Side-chain replacements in an antibody Fv designed against an Alistipes histidine kinase

The target was a histidine kinase from Alistipes, possibly a single domain of it.

Target sequence: MNGIKKIKQRLFRGYFRVRAHIHVRHWRGHGIHSPFMYGIVRNVFMKDRITGCDTTLYDALRSKRVGHRHAVKIQNLYTHCRLDSFTLIPNVGPPKPASGRNLCILLPDVTLETIAATAHRVSEDKGCMIILSPHRSARHWRFAQQIWQHYPCVSVDRRVMTIYFFNPKLPPQHYRI

Starting Fv, with heavy (H:) and light (L:) chains each numbered sequentially: VH: QVQLQESGPGLVAPSQSLSITCTVSGFSLTRYGVNWVRQPPGKGLEWLGMINYKGNTDYNSALKSRLSISKDNSKSQVFLKMNSLHTDDTARYYCARATWGVMSYWGQGTTLTVSS VL: DIVLTQSPASLSASVGETVTITCRASGNVEFYLAWYQQKQGKSPQLLVYYAKFLADGVPSRFSGSGSGTQYSLKINSLQPDDFGSYYCQHFSRTPFTFGGGTKLEIK

Modelled complex:
Amino acid sequence: MNGIKKIKQRLFRGYFRVRAHIHVRHWRGHGIHSPFMYGIVRNVFMKDRITGCDTTLYDALRSKRVGHRHAVKIQNLYTHCRLDSFTLIPNVGPPKPASGRNLCILLPDVTLETIAATAHRVSEDKGCMIILSPHRSARHWRFAQQIWQHYPCVSVDRRVMTIYFFNPKLPPQHYRI
Amino acid sequence: QVQLQESGPGLVAPSQSLSITCTVSGFSLTRYGVNWVRQPPGKGLEWLGMINYKGNTDYNSALKSRLSISKDNSKSQVFLKMNSLHTDDTARYYCARATWGVMSYWGQGTTLTVSS
Amino acid sequence: DIVLTQSPASLSASVGETVTITCRASGNVEFYLAWYQQKQGKSPQLLVYYAKFLADGVPSRFSGSGSGTQYSLKINSLQPDDFGSYYCQHFSRTPFTFGGGTKLEIK
Repeated sequence: MNGIKKIKQRLFRGYFRVRAHIHVRHWRGHGIHSPFMYGIVRNVFMKDRITGCDTTLYDALRSKRVGHRHAVKIQNLYTHCRLDSFTLIPNVGPPKPASGRNLCILLPDVTLETIAATAHRVSEDKGCMIILSPHRSARHWRFAQQIWQHYPCVSVDRRVMTIYFFNPKLPPQHYRI
Repeated sequence: QVQLQESGPGLVAPSQSLSITCTVSGFSLTRYGVNWVRQPPGKGLEWLGMINYKGNTDYNSALKSRLSISKDNSKSQVFLKMNSLHTDDTARYYCARATWGVMSYWGQGTTLTVSS
Repeated sequence: DIVLTQSPASLSASVGETVTITCRASGNVEFYLAWYQQKQGKSPQLLVYYAKFLADGVPSRFSGSGSGTQYSLKINSLQPDDFGSYYCQHFSRTPFTFGGGTKLEIK
């Protein structure tokens, strides 16, 4: 009796945590039915620490003064999506990826022109891009919103960053999480 | 290898209608927009209109009452239709693949002559 | 509608010279400006997008600059292959428009 009741309570609490989390996220995201996005919510956005062994992107972001919590989420995104390389902008010249899928991260100090040209290039490369601090001005915010209107992508608005996946195998969808 | 190919009637009488087809390959119309541009003989480029990847259209303000752009994603075709032709509509007509409004790939163009 | 005024309308220059073509917009187009090259009898080709970024395969002797309402295309050390017509185009909002063009001829 008590063991079954405890198991039912654990399952019930797990159900409510998942439901509550999905419910809170849903009013921003219009129903997360994509296994791709659901996996990112569970394995990236709901995690407060680096879950894998790789910290290379986290360390690079911290050296550029990106906050701890944001750097954790970005590292976990990079690991979860099994991306092969990353580029921080601005840097000294644009690096070419050696192979595979690159994560391009636009640091807060970049100009809108650089963001625009990067979005164009990453969309053509079918890659992944993050704009940090898109709310720092009305012009930056307006541009971040224009990207998914003109470039088919899965986009995720997290207020402190906007994430874009230009992989053509993903149906275009736009999330506020 | 992105390619665009325009095909049209070549010669049309005034007051009639034009239909030009842009057939595309190497990309999907569900992911890229197409713009239409014309060039009268010896003159500059004139933007006619666009259809984006979602199917939304916009047109040149002076011509929009006569223009219609549509597409068939499954056939990889974009259509330019223009009514009430004038001799001033004589031009080379291009389709171009665009991202936002940046036209990175152009067809070879097709010539339309409007003559009575 | 935004009107783009190119200067000069035509230009003669020798191989090895440096030329500058300007494009003035009747309203603010921010950085939503592209440049195209059209050689005689050919389709236009993209040179520059977002005012200053070179399209793939464009030589570094081409450069774009400007913001707001004033834009320039500079061609250093002209080569025989650079002669033809040049057009600016804005895409800040529809309708998009082209400049009147600049014909670059060999002196």

All structures and effects described here were computed, and none was measured by experiment.

The first mutant carried H:W100L in CDR-H3, and predicted binding was essentially unchanged. The tryptophan had rested against F143, Q146, H150 and Y151 of the target (whose residues carry no prefix), whereas leucine reached only H150. Some light-chain contacts also disappeared, including a hydrogen bond from L:Y50 to Y151. The broad footprint of the indole apparently contributed less than its size suggested. The starting design remained the parent sequence.

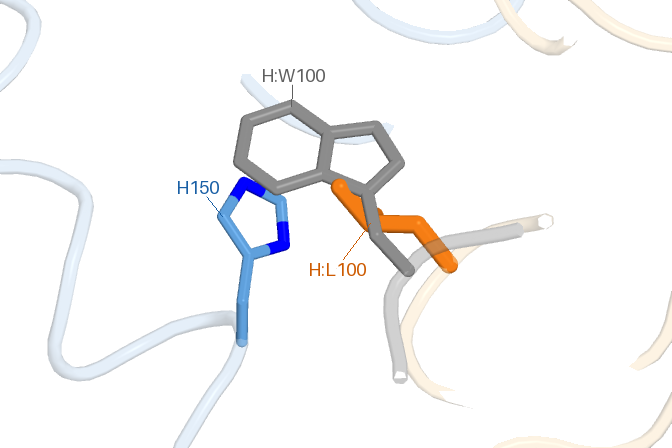
H:W100L beside target H150, with the old binder laid onto the new pose, the old side chain in gray, the new one in orange and the target in blue. These views use one predicted model apiece and draw its polar contacts as dashes; the text goes by what most predictions agree on, which may be fewer bonds.

The replacement H:W100Y was predicted to be tolerated. Tyrosine, although aromatic, likewise retained only H150. H:T99 gained contact with H120, while H:Y53 lost its hydrogen bond to the W148 backbone. With no net benefit, tryptophan was kept.

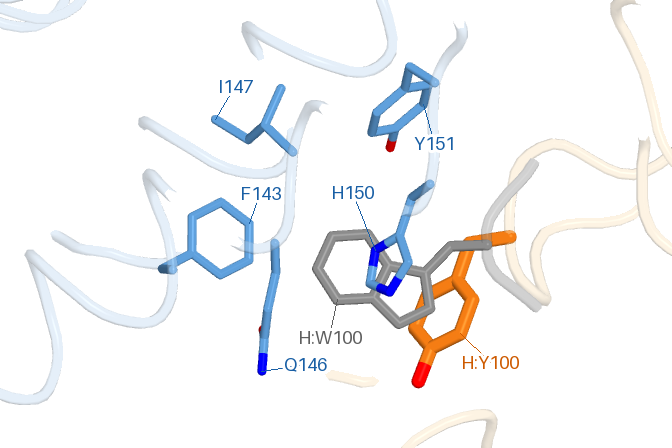
H:W100Y with target F143, Q146, I147, H150 and Y151.

In CDR-L1, L:Y32F was predicted to boost binding. Removing the hydroxyl eliminated a hydrogen bond to Q146 but left the ring against F143, and H:T99 formed a hydrogen bond to H120. An interfacial hydroxyl must shed water to make its bond, so this one may have returned little for that cost, although the gain could also have arisen at H120. The mutant became the parent sequence.

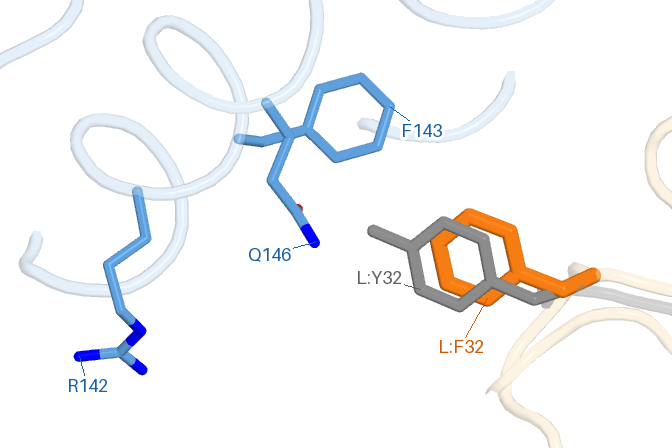
L:Y32F with target R142, F143 and Q146.

A mutant combining H:R31Q in CDR-H1 with H:T99S in CDR-H3 was predicted to bind more tightly. The arginine had lain against P152 and P168 and donated a hydrogen bond to the L170 backbone, whereas glutamine kept only P168. Serine preserved the packing of threonine against Y151 but not its bond to H120. Meanwhile H:Y32 acquired a hydrogen bond to K126. Removing a positive charge near this lysine may have helped, but the two effects could not be separated. Both replacements were carried forward.

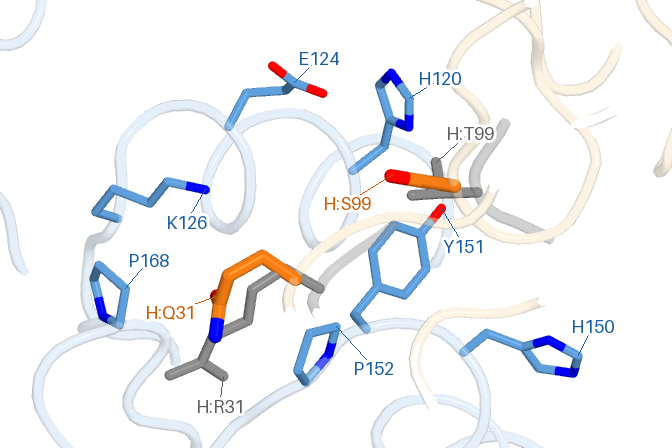
H:R31Q and H:T99S with target H120, K126, Y151, P152 and P168.

With H:S99G and H:W100L together in CDR-H3, predicted binding was sharply reduced. Glycine only grazed H120 and Y151, and leucine held H150 and Y151 without reaching F143 or Q146. L:F31 also lost contact with F143. New hydrogen bonds from H:Y32 to the S123 backbone and from H:S104 to H120 did not compensate. Because leucine alone had been tolerated in the starting design, a plausible cause was the added flexibility of glycine, or the trimming of two adjacent side chains at once. The parent sequence was retained.

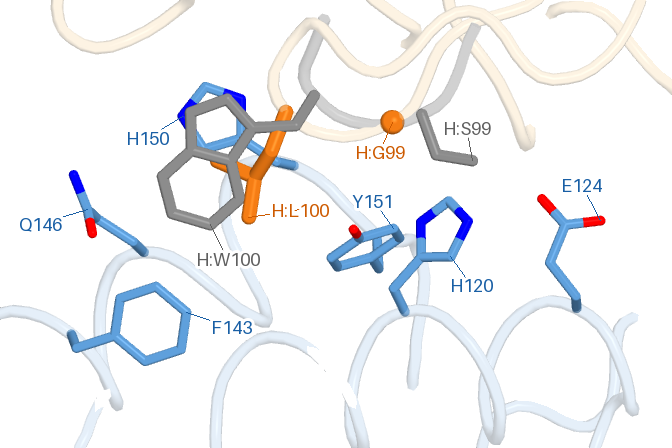
H:S99G and H:W100L with target H120, F143, Q146, H150 and Y151.

The pairing of H:Y53R in CDR-H2 with H:W100F was inferior by the score. Arginine kept the hydrogen bond to the W148 backbone and added another to that of Q149, but gave up the packing of tyrosine on P152, which H:Y32 now touched. Phenylalanine contacted only H150. In addition, H:Y32 lost its bond to K126 and L:F31 parted from F143. An aromatic ring may suit the proline surface better than a flexible cation does, though this mutant alone could not apportion the loss. Neither replacement was kept.

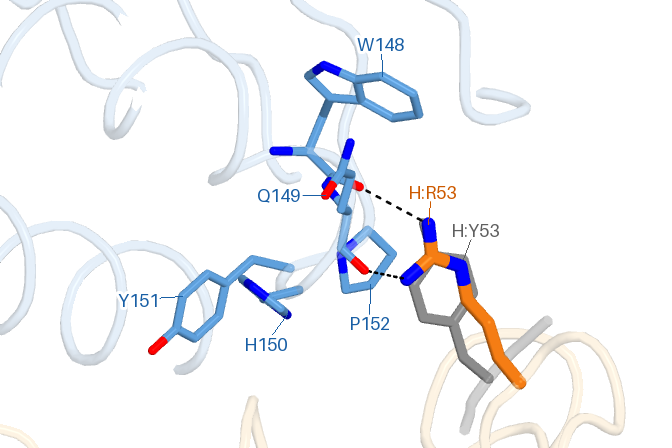
H:Y53R with target W148, Q149, H150, Y151 and P152.

Introducing H:R97K and H:W100I into CDR-H3 was predicted to be severely damaging. Lysine maintained the salt bridge to E124, isoleucine reached only H150, and the bond from H:Y32 to K126 was lost. Similar losses at H:100 had been tolerated, so the contacts did not account for the size of the effect. Lysine may have been a poor substitute for the planar guanidinium group, or the β-branched isoleucine may have strained the loop. The mutant was set aside.

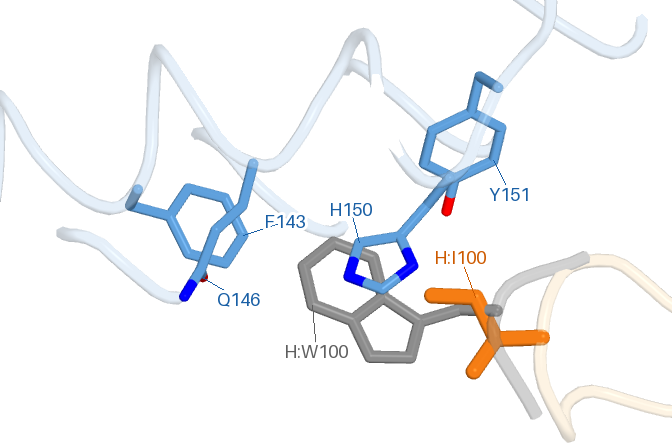
H:W100I with target F143, Q146, H150 and Y151.

The CDR-L2 replacement L:K52S left predicted binding about the same. The lysine had only brushed E113, and serine made no persistent contact. The mere proximity of opposite charges seemed to be worth little here, and the parent sequence stood.

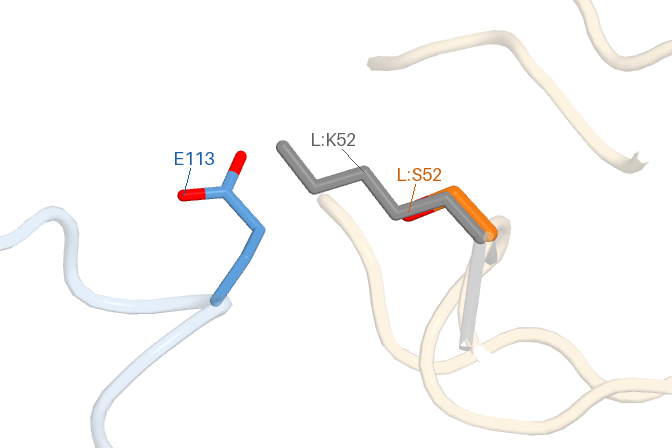
L:K52S with target E113.

Together, H:R97N in CDR-H3 and L:Y50V in CDR-L2 were predicted to diminish binding. The short, neutral asparagine scarcely reached E124, and the salt bridge was gone. Valine still covered A116 and A117 and added E113, but could not reproduce the hydrogen bond from tyrosine to Y151. Neighboring contacts rearranged: H:S104 bonded to E124, H:S99 exchanged packing on Y151 for a bond to H120, and H:Y32 released K126. Loss of the salt bridge, the tyrosine or both probably outweighed the gains, and the pair was not adopted.

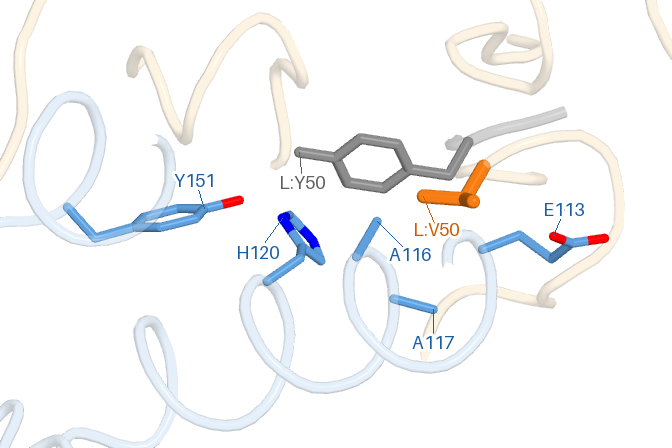
L:Y50V with target E113, A116, A117, H120 and Y151.

For the mutant bearing H:V102I in CDR-H3 and L:L33F in CDR-L1, predicted binding was improved. Isoleucine lay against H120 as valine had, while neither residue at L:33 made lasting contact with the target. The new interactions appeared elsewhere, as H:Y32 bonded to E124 and L:F31 settled against A116. The larger aliphatic group may have fitted H120 better, or phenylalanine may have adjusted CDR-L1 from beneath. Neither was tested alone, and both entered the parent sequence.

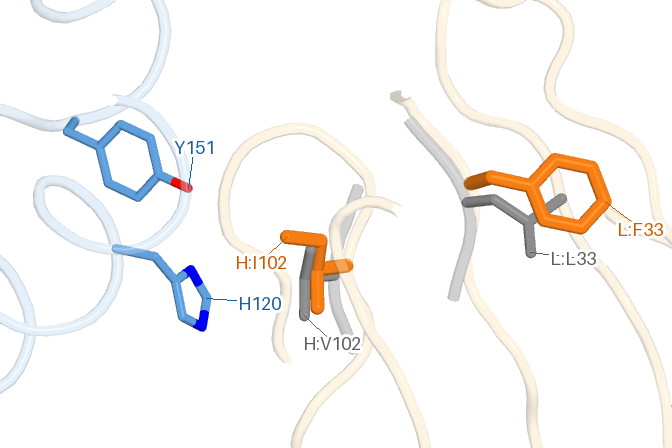
H:V102I and L:L33F with target H120 and Y151.

On this background, H:W100F by itself was predicted to be tolerated. The smaller ring retained only H150, and L:F31 lost F143. This suggested that the earlier decline with H:Y53R and H:W100F owed more to the arginine or to the combination, although the parent sequence had since changed. Tryptophan stayed in place.

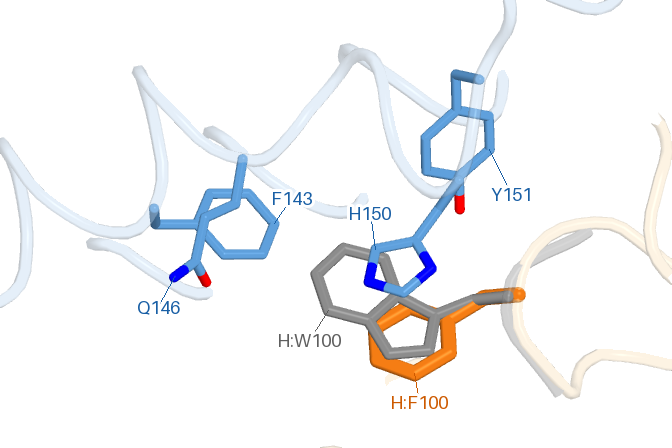
H:W100F with target F143, Q146, H150 and Y151.

Combining L:F31I with the reversion L:F32Y in CDR-L1 made no appreciable difference to predicted binding. Isoleucine kept L112 and E113 but relinquished A116 and F143. The restored tyrosine lay on F143 without recovering its bond to Q146. A new salt bridge from L:E30 to R142 and contact between H:Y53 and Y151 may have offset the lost packing. The parent sequence was left as it was.

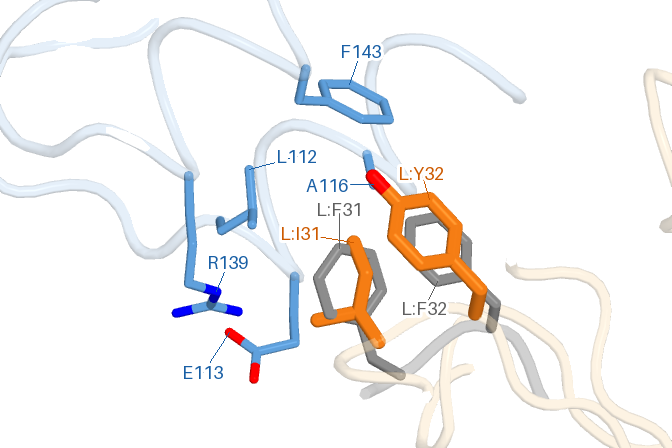
L:F31I and L:F32Y with target L112, E113, A116, R139 and F143.

The single mutant L:F31W was predicted to bind more weakly. Despite its larger ring, tryptophan held only L112, E113 and F143 and lost A116, and the bond from H:Y32 to E124 disappeared. Since the isoleucine mutant had also lost A116 without a net penalty, excess bulk against this helix was the more plausible explanation. Phenylalanine was retained.

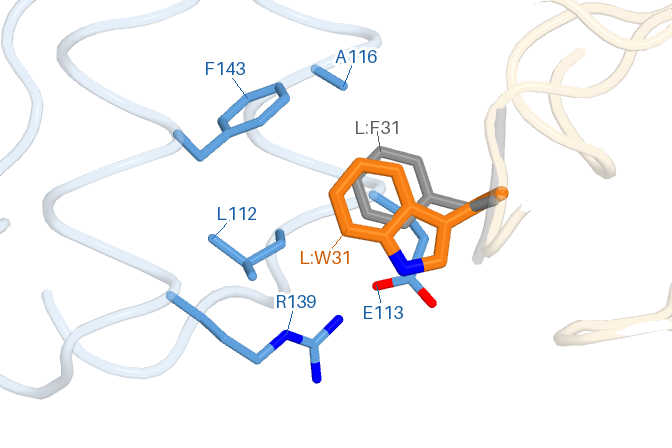
L:F31W with target L112, E113, A116, R139 and F143.

When H:I102N in CDR-H3 accompanied L:F53I in CDR-L2, predicted binding was reduced. The polar asparagine made only glancing contact with H120, and isoleucine at L:53 kept A117 but not E113. The framework residue L:Y49 also withdrew from A117. Thinner nonpolar coverage of this helix probably cost more than was recovered by a hydrogen bond from H:W100 to H150 and packing of H:Y53 on Y151. The share of each replacement was unresolved, and neither was kept.

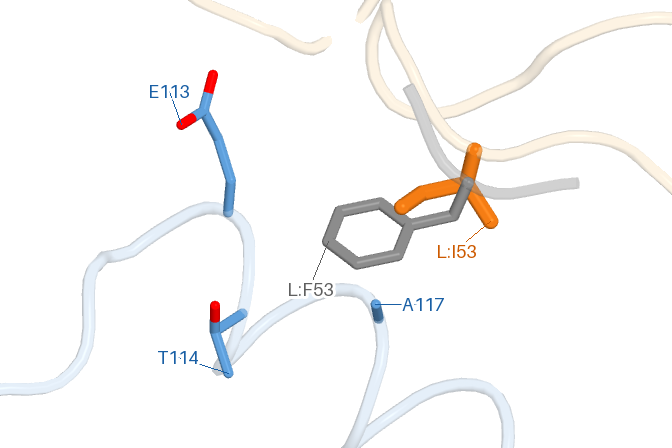
L:F53I with target E113, T114 and A117.

The best design overall thus carried H:R31Q, H:T99S, H:V102I, L:Y32F and L:L33F. It was far superior to the starting design by the score, and its interface was predicted with confidence.

Final sequence: VH: QVQLQESGPGLVAPSQSLSITCTVSGFSLTQYGVNWVRQPPGKGLEWLGMINYKGNTDYNSALKSRLSISKDNSKSQVFLKMNSLHTDDTARYYCARASWGIMSYWGQGTTLTVSS VL: DIVLTQSPASLSASVGETVTITCRASGNVEFFFAWYQQKQGKSPQLLVYYAKFLADGVPSRFSGSGSGTQYSLKINSLQPDDFGSYYCQHFSRTPFTFGGGTKLEIK

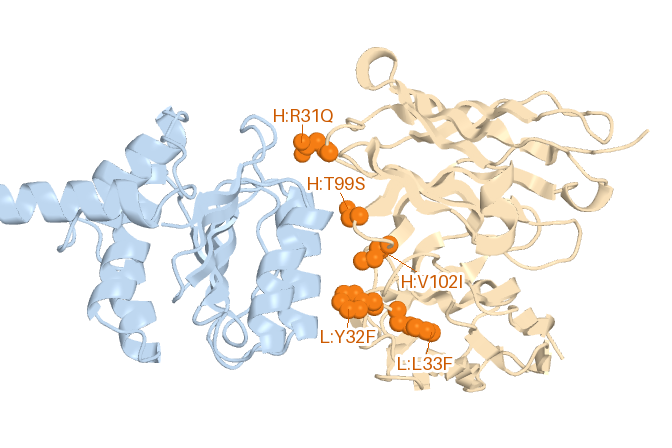
The whole final complex, with the target in pale blue, the binder in pale orange and the side chains that differ from the start as orange spheres.

For this target, the predictions favored aromatic and aliphatic coverage of the helix running from L112 to H120. It was supplied by L:F31, L:Y49, L:Y50, L:F53 and H:I102, with phenylalanine preferred at L:32 against nearby F143. Polar contacts bordered this patch: H:R97 paired with E124, L:E30 with R139 and L:D56 with R121, while H:Y32 bonded to E124 and K126, and L:Y50 to Y151. Around Y151 and P152, the favored combination was H:Q31, H:S99 and the aromatic H:Y53. H:W100 made broad contact, yet leucine, tyrosine and phenylalanine were each tolerated there as single replacements.

The predictions disfavored tryptophan at L:31, as well as paired replacements that removed the ring at H:53, gave up the E124 salt bridge along with L:Y50, or thinned the nonpolar contacts at H:102 and L:53. They weighed most heavily against an aliphatic residue at H:100 combined with either glycine at H:99 or lysine at H:97.